Side-chain replacements in a minibinder against a DUF2249 domain

The target was a DUF2249 domain-containing protein from Gammaproteobacteria.

Target sequence: MSRPGELCCDVQDLPAPEPMNEVLKALEQIQPGGYVRMMHRMEPGPLYGVLRDMGYEYQIQLQGEAPFELMIYHKGDELALQRLAQAYGDLER

Starting binder, the first template: MKEEIKKIKEIIEKLIEKIETKEEAEEVLEIIEEVQYIVFAYIEAKYGENSFNEKNLKKIEKDPLVKFYLDLVKKYFMLRLKLKNQ

This is the structural model for those sequences.
């Protein structure tokens, strides 16, 4: 059962560097009010700068269904923020 | 290696500028992705497997090769966004 606006991008089984482009493909698909839930084995450190430079923000969930989950949305998207708060509460940024 | 990176970067930029059709854009996306894999392989050969992670990023981020890889990622994404809007 999916949460409103959520697009799951499970890259846990992909070898580096494949998770990077897969997340970007998922980001292209979200609409205003949507966010990508990136499910990963580890912290995607190199991704953070790319996201910020491209106008995205993110929130972090540890030990959800995956060891590291990144919720990614367009900077300033208040509906995405509301949906994230509704589904997950306050996550780390 | 810096000079070669500059030449390849200029070629990719010119390819992007010359795109006239969706098919050409898809071909350029494939080229960028192939270059990404090649550059990533060089990064891992230089620094070791799994070296491209949060712990190591600050140590290697000044390397022109790492900067080039990240630039390719951004170019890839920007071109995909343009294609979606077509």
């Amino acid at each position: 059962m999916s949460r409103p606006g959520e697009l799951c991008c499970d890259v846990q089984d992909l070898p580096a560097p494949e998770p990077m482009n897969e997340v970007l493909k998922a980001l292209e698909q979200i609409q205003p009010g949507g966010y990508v839930r990136m499910m990963h084995r580890m912290e995607p450190g190199p991704l953070y700068g790319v996201l910020r430079d491209m106008g995205y923000e993110y929130q972090i969930q540890l030990q959800g269904e995956a060891p590291f989950e990144l919720m990614i949305y367009h900077k300033g998207d208040e509906l995405a923020l509301q949906r994230l708060a509704q589904a997950y509460g306050d996550l780390e940024r | 290696m810096k000079e070669e990176i500059k030449k390849i970067k200029e070629i990719i930029e010119k390819l992007i500028e010359k795109i006239e059709t969706k098919e050409e854009a898809e071909e350029v996306l494939e080229i960028i992705e192939e270059v990404q894999y090649i550059v990533f392989a060089y990064i891992e050969a230089k620094y070791g497997e799994n070296s491209f992670n949060e712990k190591n990023l600050k140590k290697i981020e000044k390397d022109p090769l790492v900067k080039f890889y990240l630039d390719l990622v951004k170019k890839y994404f920007m071109l995909r966004l343009k294609l979606k809007n077509q």

Nothing was measured at the bench: all structures and effects on binding were computed.

1. With p.Met78Val/p.Arg80Asn in the binder's fourth helix, computed binding went down. Met78 had rested against target Met54, while Arg80 had lain along target Lys25 and Glu28, forming a salt bridge with the latter. Both replacements were shorter, and asparagine carried no charge, but the mutant could not be placed reliably and neither could be blamed alone.

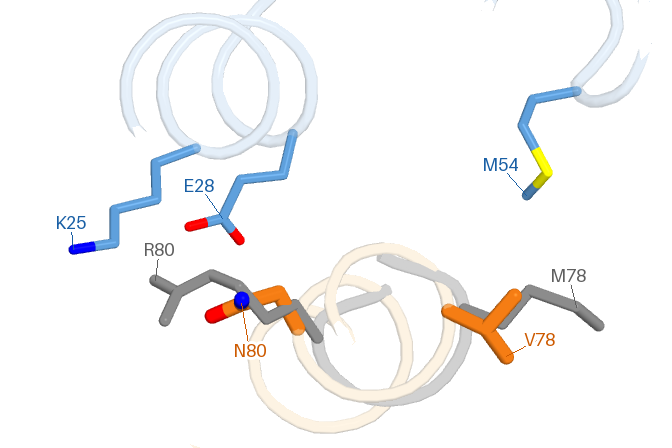
Binder p.Met78Val/p.Arg80Asn near target Lys25, Glu28 and Met54, with old side chains gray, new ones orange and target residues blue. Throughout, dashed lines are the polar contacts of just the one model drawn; the text goes by what most predictions agree on, which may be fewer bonds.

2. The pair p.Tyr37Met/p.Val73Ile was predicted to diminish binding. Tyr37, in the second helix, had touched target Pro17 and Glu18, and Val73, in the fourth, had met target Met20 and Val50. The mutant gave up an aromatic ring and hydroxyl at one site and added bulk at the other. Its position on the target was too uncertain to show which mattered.

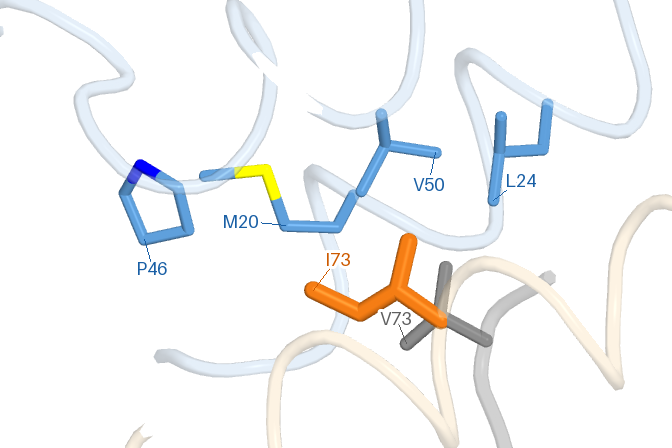
Binder p.Val73Ile with target Met20, Leu24, Pro46 and Val50.

3. The replacement p.Gln36Tyr was expected to enhance affinity greatly, and this mutant became the template. Like the glutamine, the second-helix tyrosine hydrogen-bonded to target Asn21, but it also pressed against that residue. Binder Tyr37 gained its own hydrogen bond to Asn21, and binder Leu57 reached target Gly45 and Pro46, while binder Val73 and Tyr76 lost contacts. The benefit may have come from this wider resettling as much as from the ring itself.

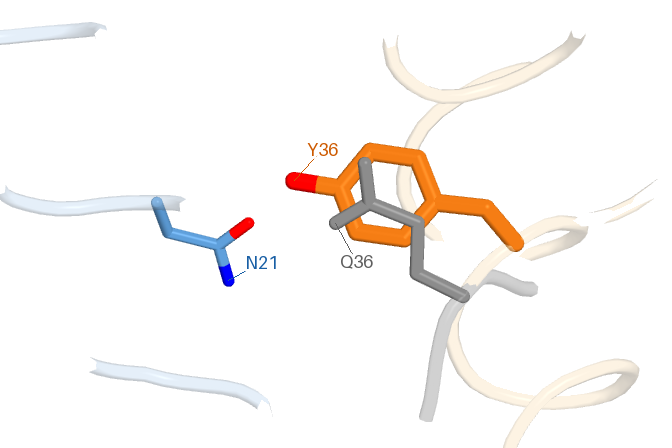
Binder p.Gln36Tyr with target Asn21.

4. Predicted binding was sharply reduced by p.Phe40Val/p.Phe77Tyr. Phe40, in the second helix, had covered target loop residues Ala16 and Pro17. Phe77, in the fourth, had lain against Asn21, Leu24 and Lys25 of a target helix. Removing one ring or adding a hydroxyl to the other could have spoiled the fit, but no dependable complex emerged to distinguish them.

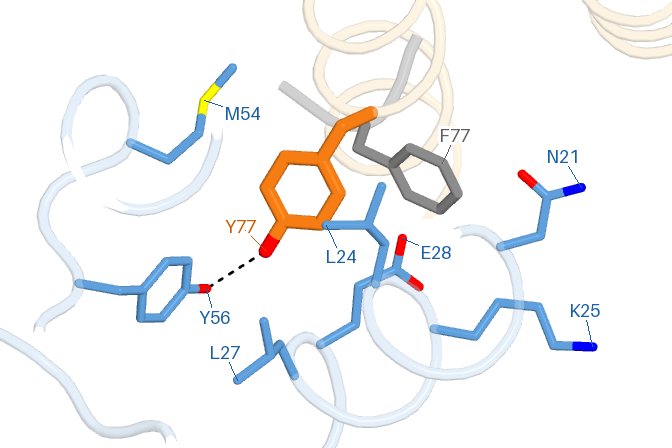
Binder p.Phe77Tyr with target residues including Asn21, Leu24 and Lys25.

5. The mutant p.Phe77Trp was predicted to bind more weakly. Tryptophan kept the phenylalanine's contacts with target Asn21, Leu24 and Lys25 and extended to Glu28 and Met54. Touching more of the target thus brought no advantage, perhaps because the larger ring suited the shape of the site less well.

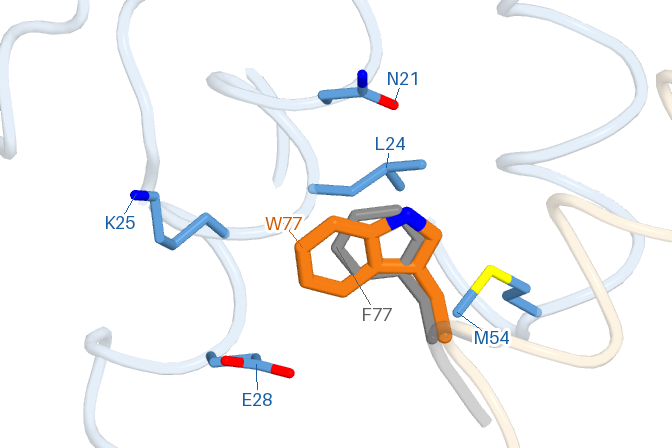
Binder p.Phe77Trp with target Asn21, Leu24, Lys25, Glu28 and Met54.

6. With p.Ser51Pro/p.Lys55Ser, computed binding went up, and the template took on both replacements. Neither original residue had touched the target consistently. Pro51, in a loop, only grazed target Ala16, and Ser55, in the third helix, made no lasting contact. Elsewhere, binder Leu70 settled against target Pro46 and Val50, and binder Glu54 left target Gly45 and the like-charged Glu43. A stiffer loop and less repulsion were plausible explanations, though the credit could not be divided between the replacements.

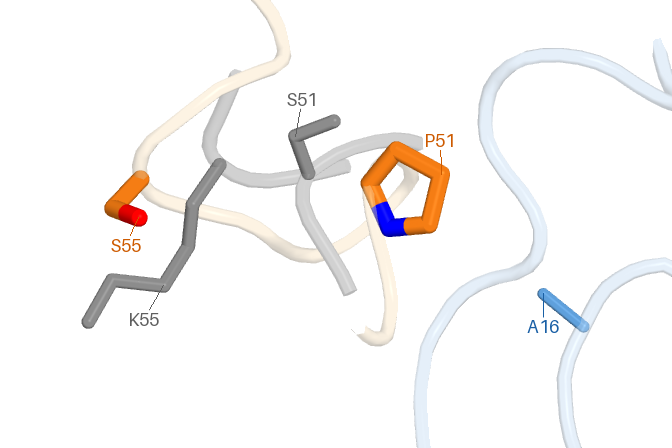
Binder p.Ser51Pro/p.Lys55Ser with target Ala16.

7. For p.Arg80His, predicted binding was greatly reduced. Histidine still touched target Glu28, but a hydrogen bond took the place of arginine's salt bridge. A contact gained between binder Leu57 and target Pro46 did not compensate. This suggested that Glu28 was better served by a long, positively charged partner than by a short, mostly neutral one.

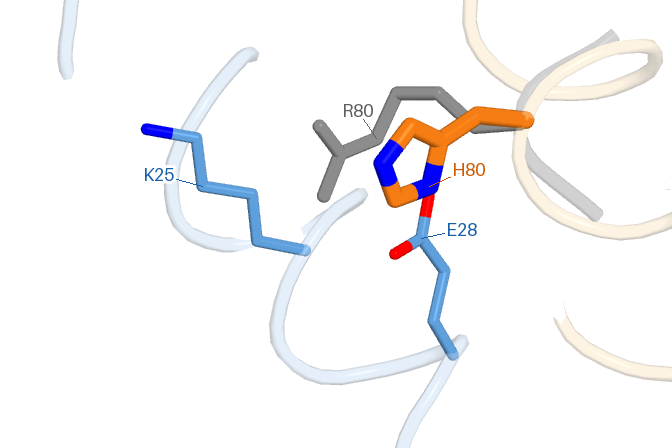
Binder p.Arg80His with target Lys25 and Glu28.

8. A steep fall in computed binding followed p.Phe77Leu. Leucine kept target Leu24 and reached Met54, but let go of Asn21 and Lys25. Despite some gains elsewhere, binder Leu70 lost target Met20, and binder Leu81 and Lys84 lost target Glu28. Since tryptophan had also fared poorly, the site seemed to need phenylalanine's particular size and flat shape, beyond simple hydrophobicity.

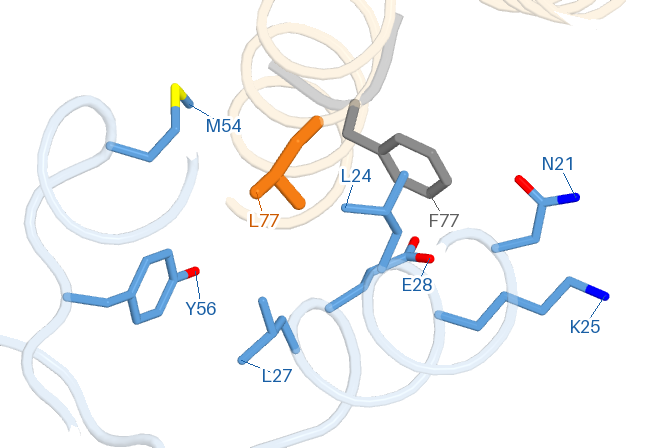
Binder p.Phe77Leu with target residues including Asn21, Leu24, Lys25 and Met54.

9. The combination p.Phe40Leu/p.Tyr69Leu was expected to reduce affinity substantially. Leu40 retained target Pro17 but lost Ala16. In the fourth helix, Tyr69 had just brushed target Pro17 and Asn21, whereas Leu69 made no persistent contact. New contacts appeared elsewhere, but binder Tyr37 lost its hold on Pro17 and its hydrogen bonds to Glu18 and Asn21. Either missing ring might have helped to seat it.

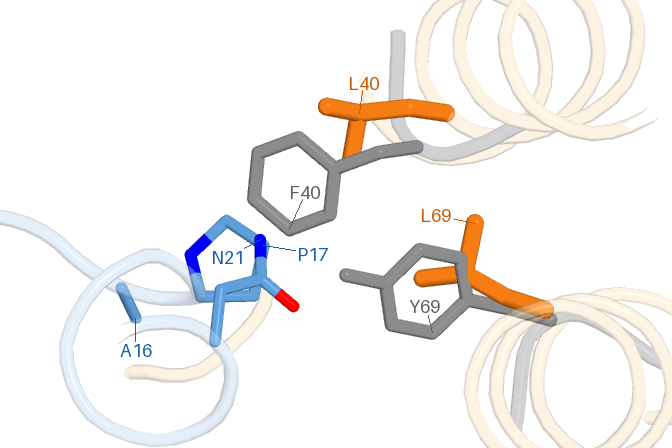
Binder p.Phe40Leu/p.Tyr69Leu with target Ala16, Pro17 and Asn21.

10. With p.Arg80Trp, the binder was predicted to bind far more weakly. A bulky, neutral ring could not reproduce arginine's salt bridge to target Glu28. The modelled arrangement was unreliable, but the outcome agreed with the histidine mutant in pointing to a need for positive charge.

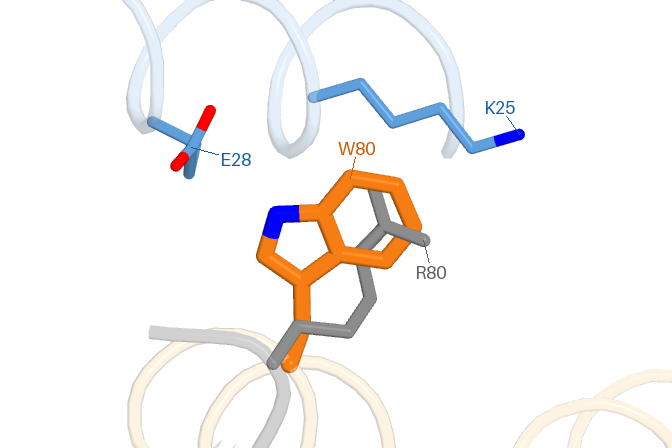
Binder p.Arg80Trp with target Lys25 and Glu28.

11. Computed binding went down markedly with p.Tyr69Ala, and the binder found no convincing position on the target. Tyr69 had only skimmed target Pro17 and Asn21, so its direct contacts did not explain so large a loss. The ring may instead have supported neighboring side chains or the binder's fold.

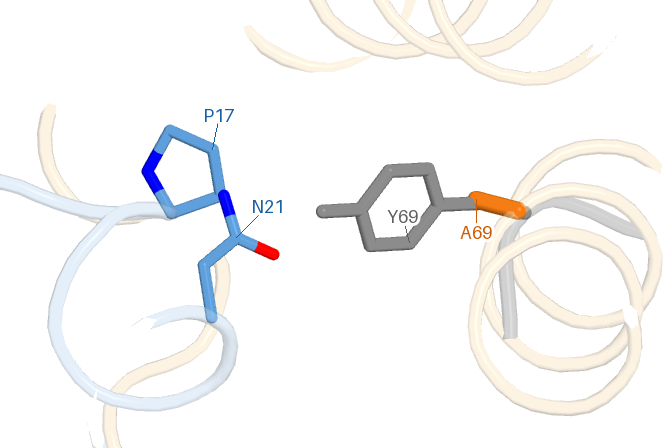
Binder p.Tyr69Ala, overlaid on the template's pose, with target Pro17 and Asn21.

12. The replacement p.Tyr37Phe was predicted to diminish binding. Tyrosine had leaned against target Pro17 and Glu18 and hydrogen-bonded to Glu18 and Asn21. Phenylalanine, lacking only the hydroxyl, held no stable contact at all. The hydroxyl therefore appeared to anchor the ring at this partly polar patch.

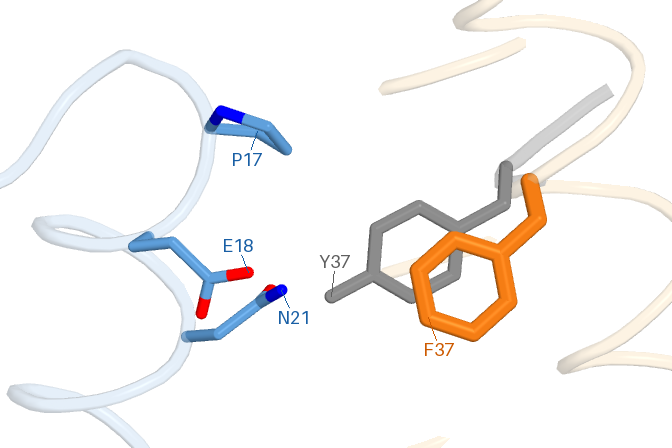
Binder p.Tyr37Phe with target Pro17, Glu18 and Asn21.

13. For p.Val73Asp, expected affinity was much reduced. Valine had made only glancing contact with target Met20 and Leu24, and the mutant gave no trustworthy complex. Aspartate probably paid a heavy price for bringing a charge, which prefers water, beside these nonpolar side chains.

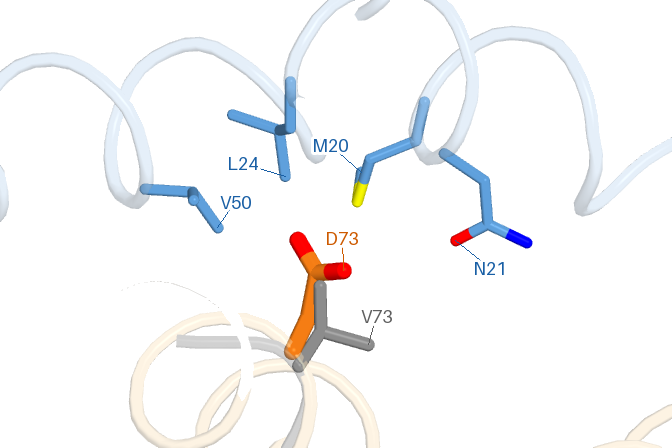
Binder p.Val73Asp, overlaid on the template's pose, with target Met20, Asn21, Leu24 and Val50.

14. The mutant p.Ile19Val/p.Tyr36Glu was predicted to bind much more weakly. Loop position 19 had no regular target contact with either residue. Tyr36 touched target Asn21 only lightly in this template, and Glu36 formed a hydrogen bond to it. Yet, alongside some gains, binder Tyr37 lost its bond to Asn21 and binder Leu70 lost target Met20 and Val50. As with glutamine, a hydrogen bond from position 36 seemed no substitute for the ring, although Val19 could also have contributed.

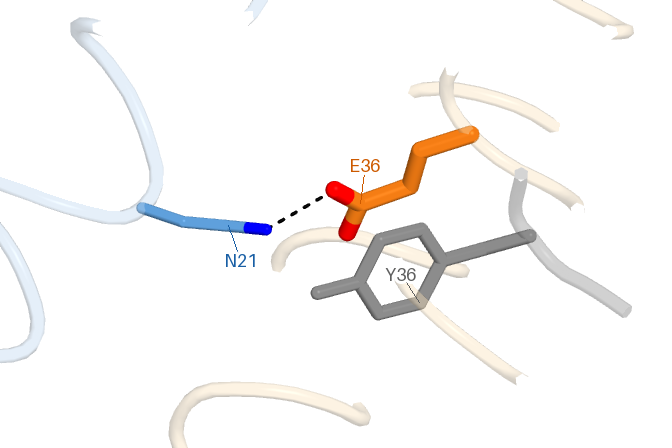
Binder p.Tyr36Glu with target Asn21.

15. Predicted binding was severely reduced by p.Phe40Pro, and the binder's placement became uncertain. Proline removed the ring that had covered target Ala16 and Pro17 and, lacking a backbone amide hydrogen, may also have distorted the second helix. The valine and leucine mutants had lacked that ring too, though each carried another replacement.

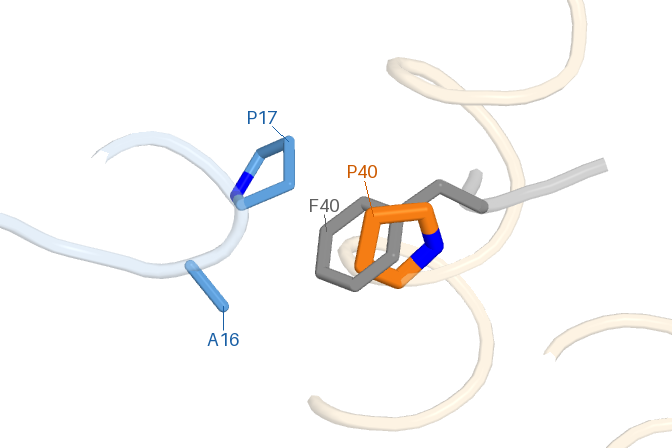
Binder p.Phe40Pro with target Ala16 and Pro17.

16. With p.Phe52Leu/p.Arg80Ile, computed binding went down a long way. Phe52, in a loop, had rested on target Pro46, and Arg80 had paired with target Glu28. No credible complex was obtained. Loss of the charge fitted the earlier results at position 80, so the effect of Leu52 remained unknown.

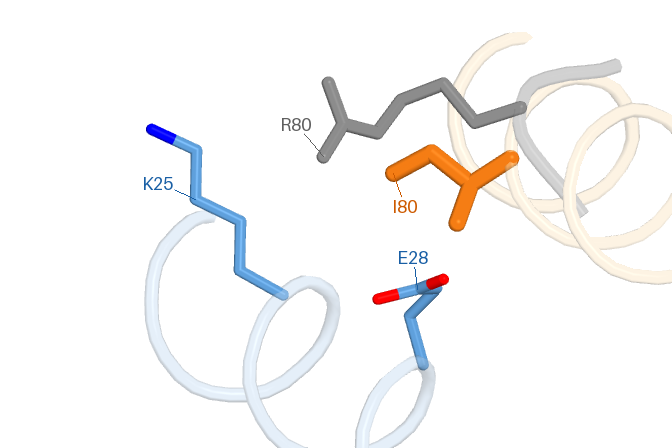
Binder p.Arg80Ile with target Lys25 and Glu28.

17. After p.Met78Glu, predicted binding was essentially unchanged, and the template was retained. Glutamate lay against target Met54 as methionine had. Its methylene groups may have supplied the contact while its charged tip stayed in water.

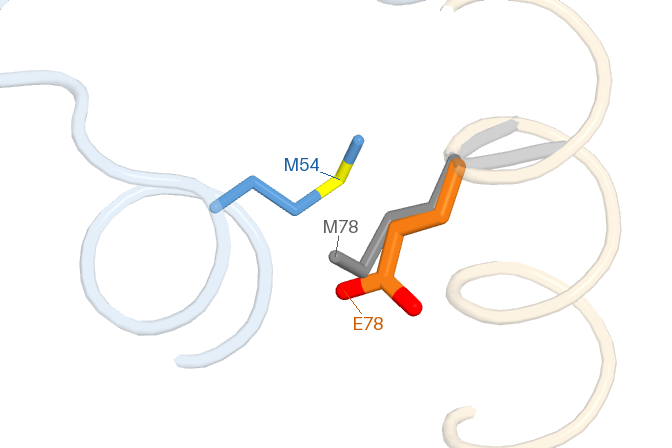
Binder p.Met78Glu with target Met54.

The best design overall was mutant 6, carrying p.Gln36Tyr/p.Ser51Pro/p.Lys55Ser. It was predicted to bind far more tightly than the starting binder, through a confidently modelled interface.

Final sequence: MKEEIKKIKEIIEKLIEKIETKEEAEEVLEIIEEVYYIVFAYIEAKYGENPFNESNLKKIEKDPLVKFYLDLVKKYFMLRLKLKNQ

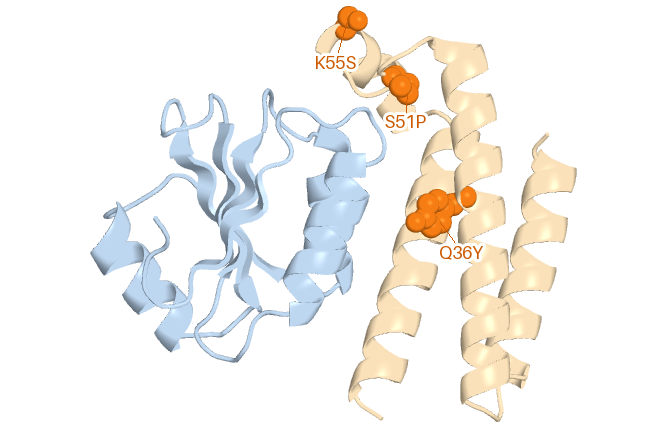
The final complex, with the target pale blue, the binder pale orange and side chains that differ from the start as orange spheres.

The predictions favored aromatic residues on the binder's second helix: Tyr36 near target Asn21, Tyr37 with its hydroxyl available to Glu18 and Asn21, and Phe40 over Ala16 and Pro17. On the fourth helix, they favored phenylalanine at 77 against target Asn21, Leu24 and Lys25, and a long, positive arginine at 80 for Glu28. Tyr69 mattered despite its slight contact, whereas position 78 accepted methionine or glutamate. Pro51 and Ser55 were supported only as a pair.

The rest of the interface was modelled but never probed in isolation. Binder Phe52 met target Pro46, Leu70 met Met20, Pro46 and Val50, and Lys74 lay along Val50 and Met54 while salt-bridging Asp53. Binder Leu81 touched target Glu28, and Lys84 hydrogen-bonded to its backbone.

By these predictions, the changes to avoid were removing the hydroxyl at 37, putting proline at 40, cutting 69 back to alanine, placing a negative charge at 73, making 77 larger or smaller, and giving up the positive charge at 80.